# Fitting a minibinder to YneQ

The patch of YneQ covered by this minibinder runs from the extended N-terminus across an aromatic strand and its adjoining loop, with helices at the edges. It mixes exposed backbone, hydrophobic side chains and positive charges. The structures and binding effects described here may be plausible, but all are computed rather than measured.

The YneQ sequence: MAFGLQREELQHWKAAVEDGEIAFLTHFWYDPRFPDVKTVTKVGCSNLSKLEAWGRRYGLKKEWIDHHNGYPHFDLMGTKQSEILKSENKMDQLEKLIKKGRNH

The 91-residue starting binder: GEEEEGLSAEEIRVLRRLLPLLLRFLEKQEEEEDEEEEIIVDSKVMHVFIKYPNLGRIIWRRMKRYEGISEYTDSVEVLRTIAIIIRRLLN

Predicted complex (target, then binder):
Amino acid sequence: MAFGLQREELQHWKAAVEDGEIAFLTHFWYDPRFPDVKTVTKVGCSNLSKLEAWGRRYGLKKEWIDHHNGYPHFDLMGTKQSEILKSENKMDQLEKLIKKGRNH
Amino acid sequence: GEEEEGLSAEEIRVLRRLLPLLLRFLEKQEEEEDEEEEIIVDSKVMHVFIKYPNLGRIIWRRMKRYEGISEYTDSVEVLRTIAIIIRRLLN
């Protein structure tokens, strides 16, 4: 179950994906079967060859791409999520969720 | 068993505290969007589900009955649906 999908942020992500950009969207996630997974990052791109090549850099298999609803993407969680967000200079997306959950 | 969705007295108290918070946020959201408040409310709901796993599991199962809820559903609509579920659990 996805939480924390800001409407404006979601629309910007969809537009970037449609434009063929590698786009990152980080949000809360709840599944009682996997209680240790609290956040997920969607990494999408409408250009499948570009997305596959990007994924190979991080050891992500093309078969892991979720093609539902016309926004092809990888779902990143755990250590892989943090490592990739740091490498891509997108840690602010995750830090925003962690900080706001604790300090406000 | 027949009582698999029963709630303890403490779980009921938790939902009674959470519901007014959700309703105030949802009412305020209709007037003016506040990104910081939205993240705080999302985090608080998440914390409740993690701290009270039976509540989390019950609400998660009931969310599956709502066809309009997906991984692309925005936070406000998810929280509104959770509020509806909580109200039904308390009544």

The binder lays its second helix across the patch, joined by helices 3 and 4 and nearby loops. Every mutation below is in the binder, and each design builds on, and is compared with, the best design so far.

## 1. What happens with I39A and F49L?

With these two helix 2 mutations, the modelled interaction gets weaker. I39 lies against the target's F28, K96, L97 and K100, whereas alanine reaches only K100. At position 49, leucine gives up target M1, keeps F3 and Y30, and adds a backbone hydrogen bond to Y30. Lost hydrophobic packing is a likely cost, though either mutation could be responsible.

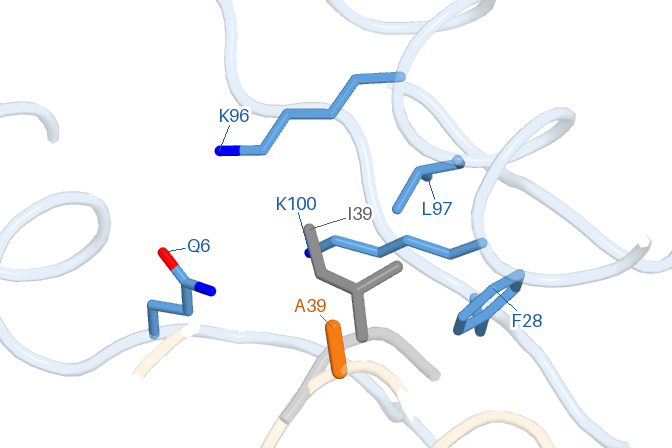
I39A beside target F28, K96, L97 and K100, with the old side chain gray, the new one orange and target residues blue. Throughout, dashed lines are the polar contacts of just the one model drawn; only those that persist from model to model count as bonds in the text.

## 2. How does I39A fare alongside E33D?

E33D with I39A ranks far lower. Alanine again retains only target K100. In the loop before helix 2, the shorter aspartate loses E33's salt bridge to target R7 and sits near the like-charged target E8. Both I39A designs also lose the salt bridge from binder E36 to K100, hinting that isoleucine helps seat this end of the helix.

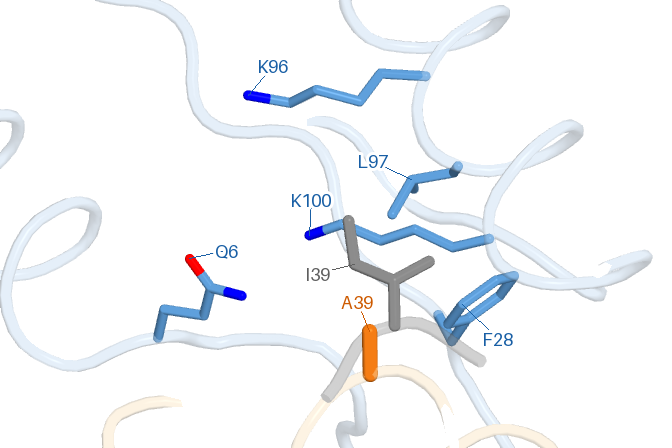
I39A with target Q6, F28, K96, L97 and K100.

## 3. What does the charge reversal R57E do?

R57E is predicted to be strongly deleterious. The helix 3 arginine rests against target P32, but with glutamate the model finds no reliable way to place the binder. A negative charge may be unwelcome near target D31, although without a trustworthy structure that is conjecture.

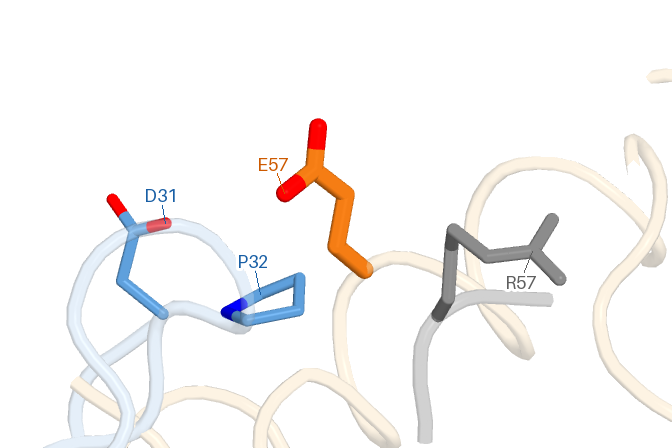
R57E laid onto the earlier design's pose, near target D31 and P32.

## 4. What comes of E33G and S43Y?

The pair is predicted to be roughly neutral, and neither is kept. Glycine gives up the salt bridge to target R7, while tyrosine on helix 2 extends serine's contact with target F28 to G101 and R102. Either both changes matter little, or a gain offsets a loss.

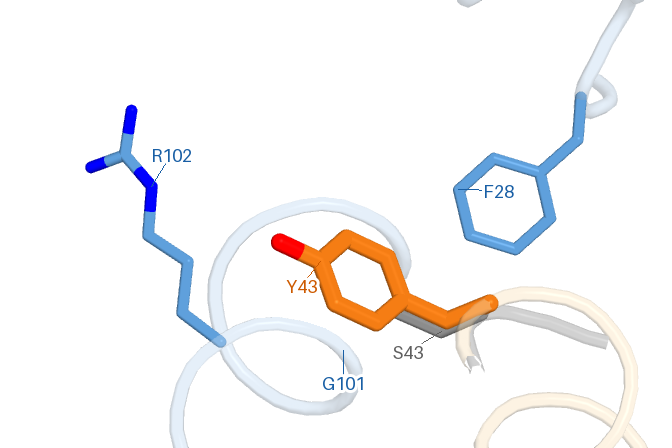
S43Y with target F28, G101 and R102.

## 5. How does an aromatic ring fit with E38Y?

E38Y ranks lower. The helix 2 tyrosine preserves glutamate's contact with target Q6 and adds packing and a hydrogen bond to the backbone of target G4. Elsewhere, binder I40 loses touch with target H104. The contacts offer no clear explanation, but they show that an extra hydrogen bond need not improve a design.

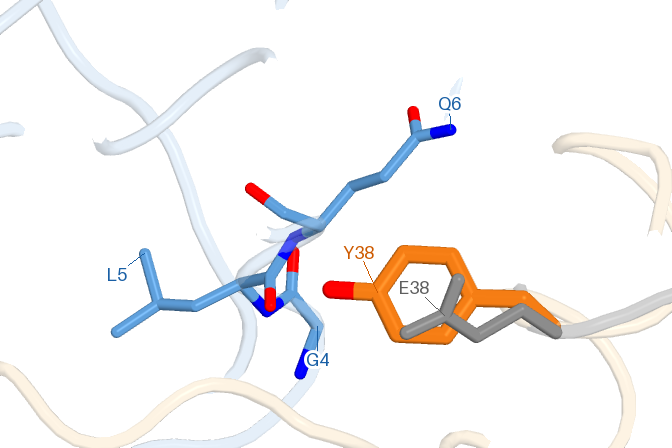
E38Y beside target G4, L5 and Q6.

## 6. What do F49L and S75D do together?

They are predicted to stabilize the complex, and both are carried forward. On helix 4, aspartate keeps serine's backbone-to-backbone hydrogen bond with target L5, now packs against that residue, and hydrogen-bonds to the backbone of target G4. Carboxylates are good partners for exposed backbone NH groups, which may explain the gain.

L49 leaves target M1 and F3 but holds Y30, again with a backbone hydrogen bond. Since F49L also appears in the weaker first design, S75D is tempting to credit, but neither is tested alone.

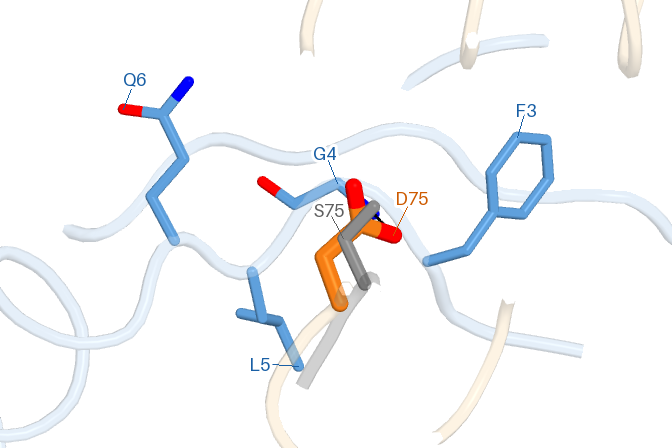
S75D beside target F3, G4, L5 and Q6.

## 7. What is the effect of M46L with H47Y?

The modelled interaction gets stronger, making this the best design so far. In the middle of helix 2, leucine keeps methionine's contacts with target F3, F28, Y30 and K38, dropping W29. Position 47 has no consistent target contact as histidine or tyrosine. Leucine is less flexible than methionine and may settle against the aromatic rings at lower cost, but an indirect contribution from Y47 remains possible.

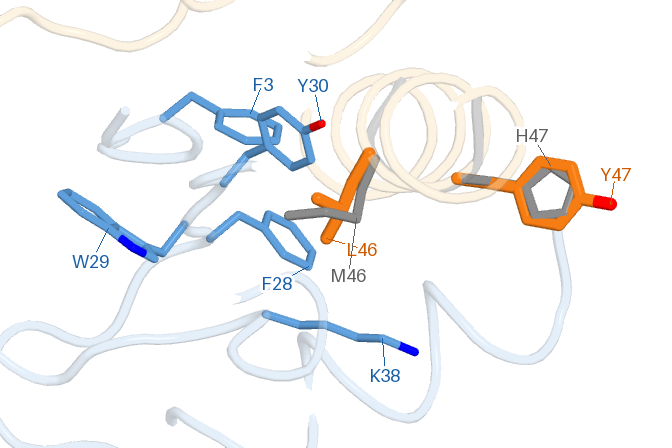
M46L and H47Y with target F3, F28, W29, Y30 and K38.

## 8. Where do E36D and K44Y leave the design?

It ranks about the same, so both helix 2 mutations are set aside. Aspartate preserves the packing and salt bridge with target K100 despite its shorter reach. Tyrosine touches target H104, as lysine does, and adds a backbone hydrogen bond. That residue ends the target chain, where mobility may limit the value of a new bond.

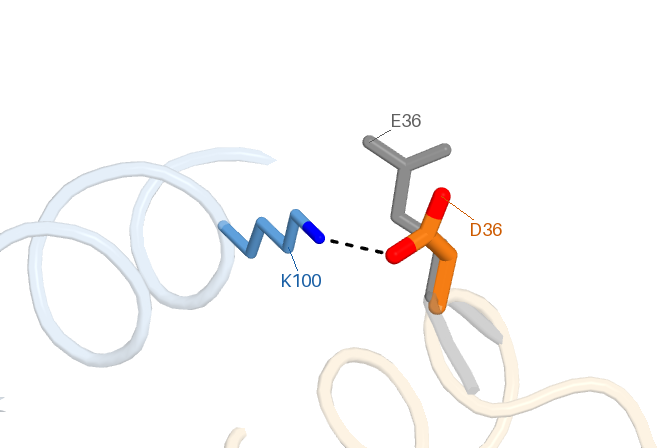
E36D next to target K100.

## 9. How does the polar swap I50Q play out?

I50Q is less likely to bind, by the model. Glutamine on helix 2 still touches target Y30 and K38, and gains a hydrogen bond to the backbone of target P35. An aromatic ring and a lysine's hydrocarbon stem probably suit isoleucine better, since a polar amide must shed water to sit there.

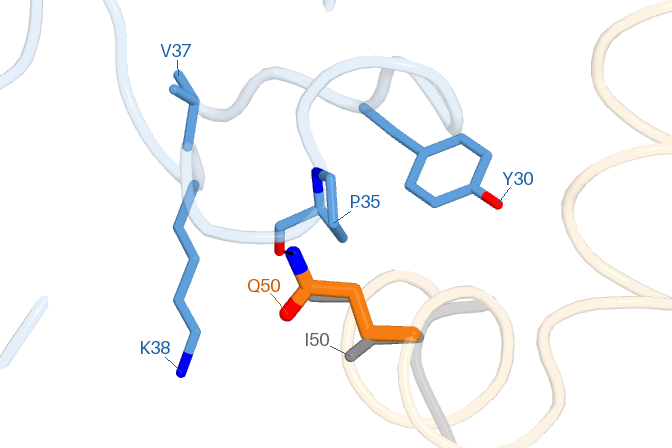
I50Q among target Y30, P35, V37 and K38.

## 10. What follows from E33L and M63K?

The design ranks much lower. E33 only grazes target R7 in the best design so far, and leucine makes no lasting contact, while binder E30 picks up a salt bridge to R7. On helix 3, lysine takes over methionine's contact with target M1. Placing a charge against that hydrophobic side chain is the likelier problem, given that E33 is lost without net harm in design 4, but the effects are not separated.

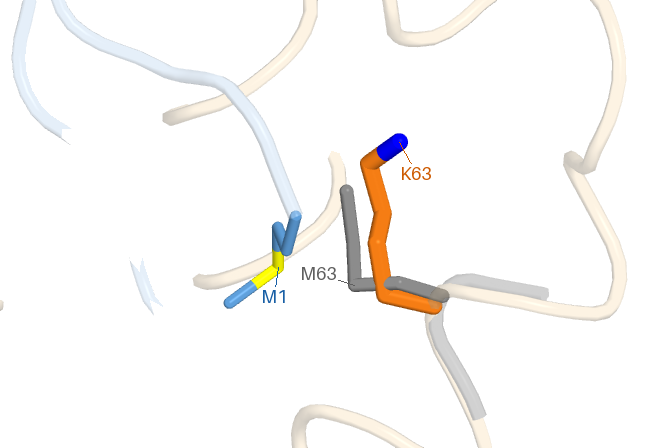
M63K against target M1.

## 11. What if E38A and D42V replace two acids?

Together they are predicted to destabilize the complex greatly. Alanine loses the contact with target Q6, while valine still meets target F3 and F28. One turn away on helix 2, binder I39 loses target F28 and L97. Valine is branched near the backbone and less comfortable in helices, so it may disturb the local fit, though E38A could contribute too.

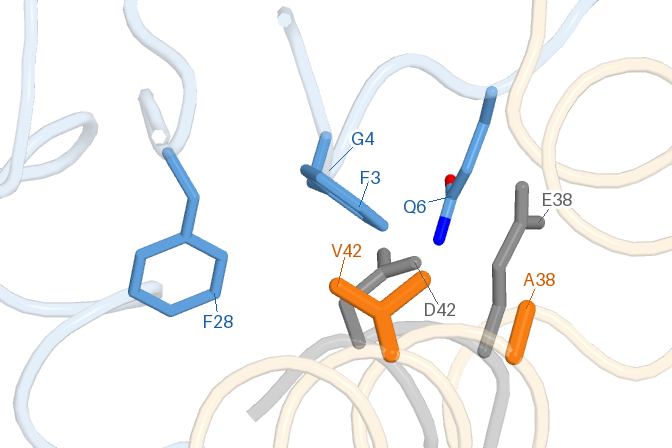
D42V and E38A with target F3, G4, Q6 and F28.

## 12. What does the extra carbon of V78L do?

V78L makes the modelled interaction weaker. Both side chains reach from helix 4 to target F3, so the larger one gains no new partner, and binder Y72 loses its contact with target Y71. The space beside F3 may simply fit valine better.

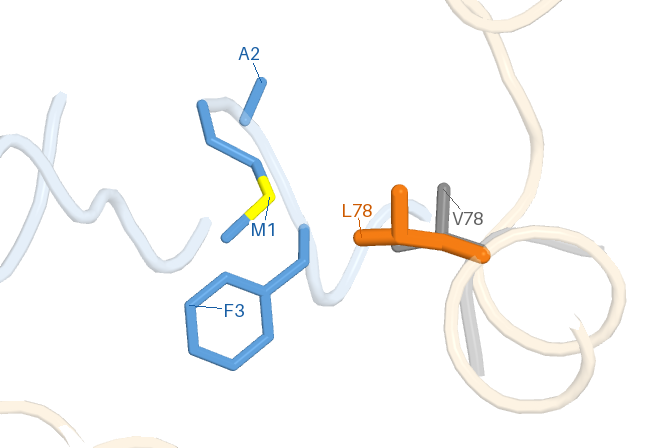
V78L beside target M1, A2 and F3.

## 13. How do I50R and W60H perform?

This combination is far less likely to bind, by the model. Arginine keeps target Y30 and K38 and hydrogen-bonds to the backbone of target W29, but puts a positive charge beside a lysine. On helix 3, W60 spans target Y30, D31, P32 and R33; the smaller histidine loses R33 and picks up M1. Design 9 already argues against polarity at position 50, and shrinking the broad tryptophan ring may add to the cost.

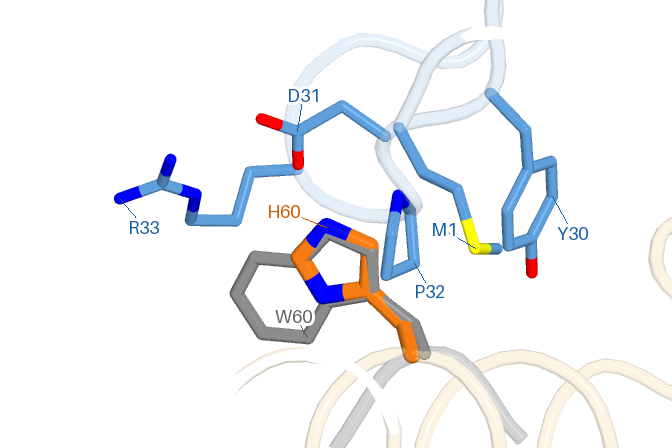
W60H with target M1, Y30, D31, P32 and R33.

## 14. What does T73R change?

T73R is predicted to be deleterious. This loop position only brushes target L5 and L10, whether threonine or arginine. The differences lie elsewhere: binder L46 and V78 lose target F3 while V45 and L49 gain it, and binder D75 stops packing against target L5. The mutation may act indirectly, by shifting the binder along the target's N-terminus.

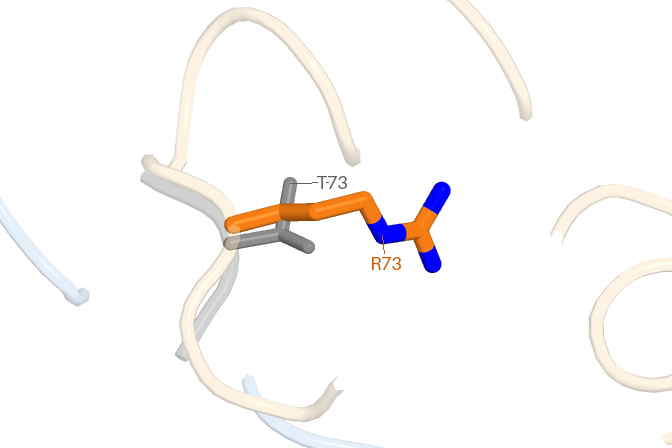
T73R, with no target residue close enough to be drawn.

## 15. How does Y72L affect the loop's fit?

Y72L ranks higher and is carried forward. Leucine keeps tyrosine's contacts with target W13, K42, N69 and Y71, while giving up a hydrogen bond to target H73. That bond appears dispensable, and a compact hydrophobic side chain may nestle more easily between the target's rings.

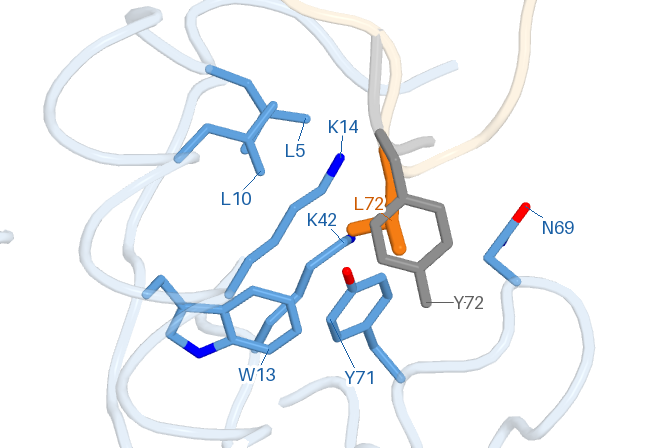
Y72L among target L5, L10, W13, K14, K42, N69 and Y71.

## 16. What results from I39E and S43F?

The modelled interaction gets weaker, and neither is kept. Glutamate forms a salt bridge with target K100 and a hydrogen bond with H104, but abandons target F28, K96 and L97. Binder E35 also loses its salt bridge to K96. Phenylalanine widens serine's contact with target G101 to include F28, K100 and H104. As with I39A, losing isoleucine's packing is the likely cost, though it is never tested alone.

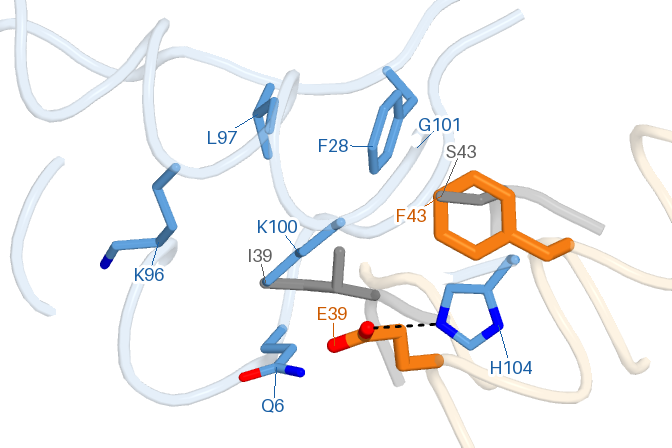
I39E and S43F with target F28, K96, L97, K100, G101 and H104.

## What YneQ wants from a binder

The best design overall is design 15, carrying M46L, H47Y, F49L, Y72L and S75D. It ranks far higher than the start, and its interface is predicted with confidence.

Its sequence: GEEEEGLSAEEIRVLRRLLPLLLRFLEKQEEEEDEEEEIIVDSKVLYVLIKYPNLGRIIWRRMKRYEGISELTDDVEVLRTIAIIIRRLLN

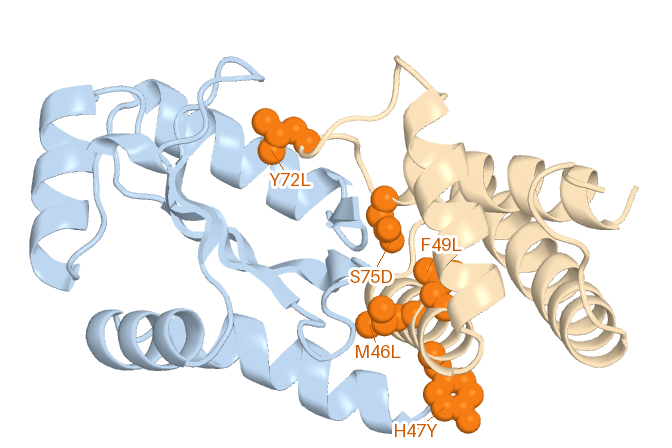
The final complex, with the target pale blue, the binder pale orange and side chains that differ from the start as orange spheres.

The predictions favor a hydrophobic face on helix 2, with binder I39 against target F28 and L97, L46 among target F3, F28 and Y30, and L49 and I50 on Y30. On helix 3, they favor keeping R57 and the broad ring of W60 at the target's P32 loop, and M63 against target M1. Compact hydrophobic side chains suit position 72, beside target W13, and position 78, beside F3.

Around this core, the favored design uses acids: binder D75 meets the target's N-terminal backbone, E38 and D42 stay in place, and E35, E36 and D74 pair with target K96, K100 and R7, respectively. Positions 36 and 44 appear tolerant of the changes tried.

The predictions discourage glutamate at 57, arginine at 73, tyrosine at 38, leucine at 78 and polar residues at 50. Less directly, they argue against shrinking or charging position 39 and placing lysine at 63. Above all, they favor preserving close hydrophobic packing over trading it for another hydrogen bond or salt bridge.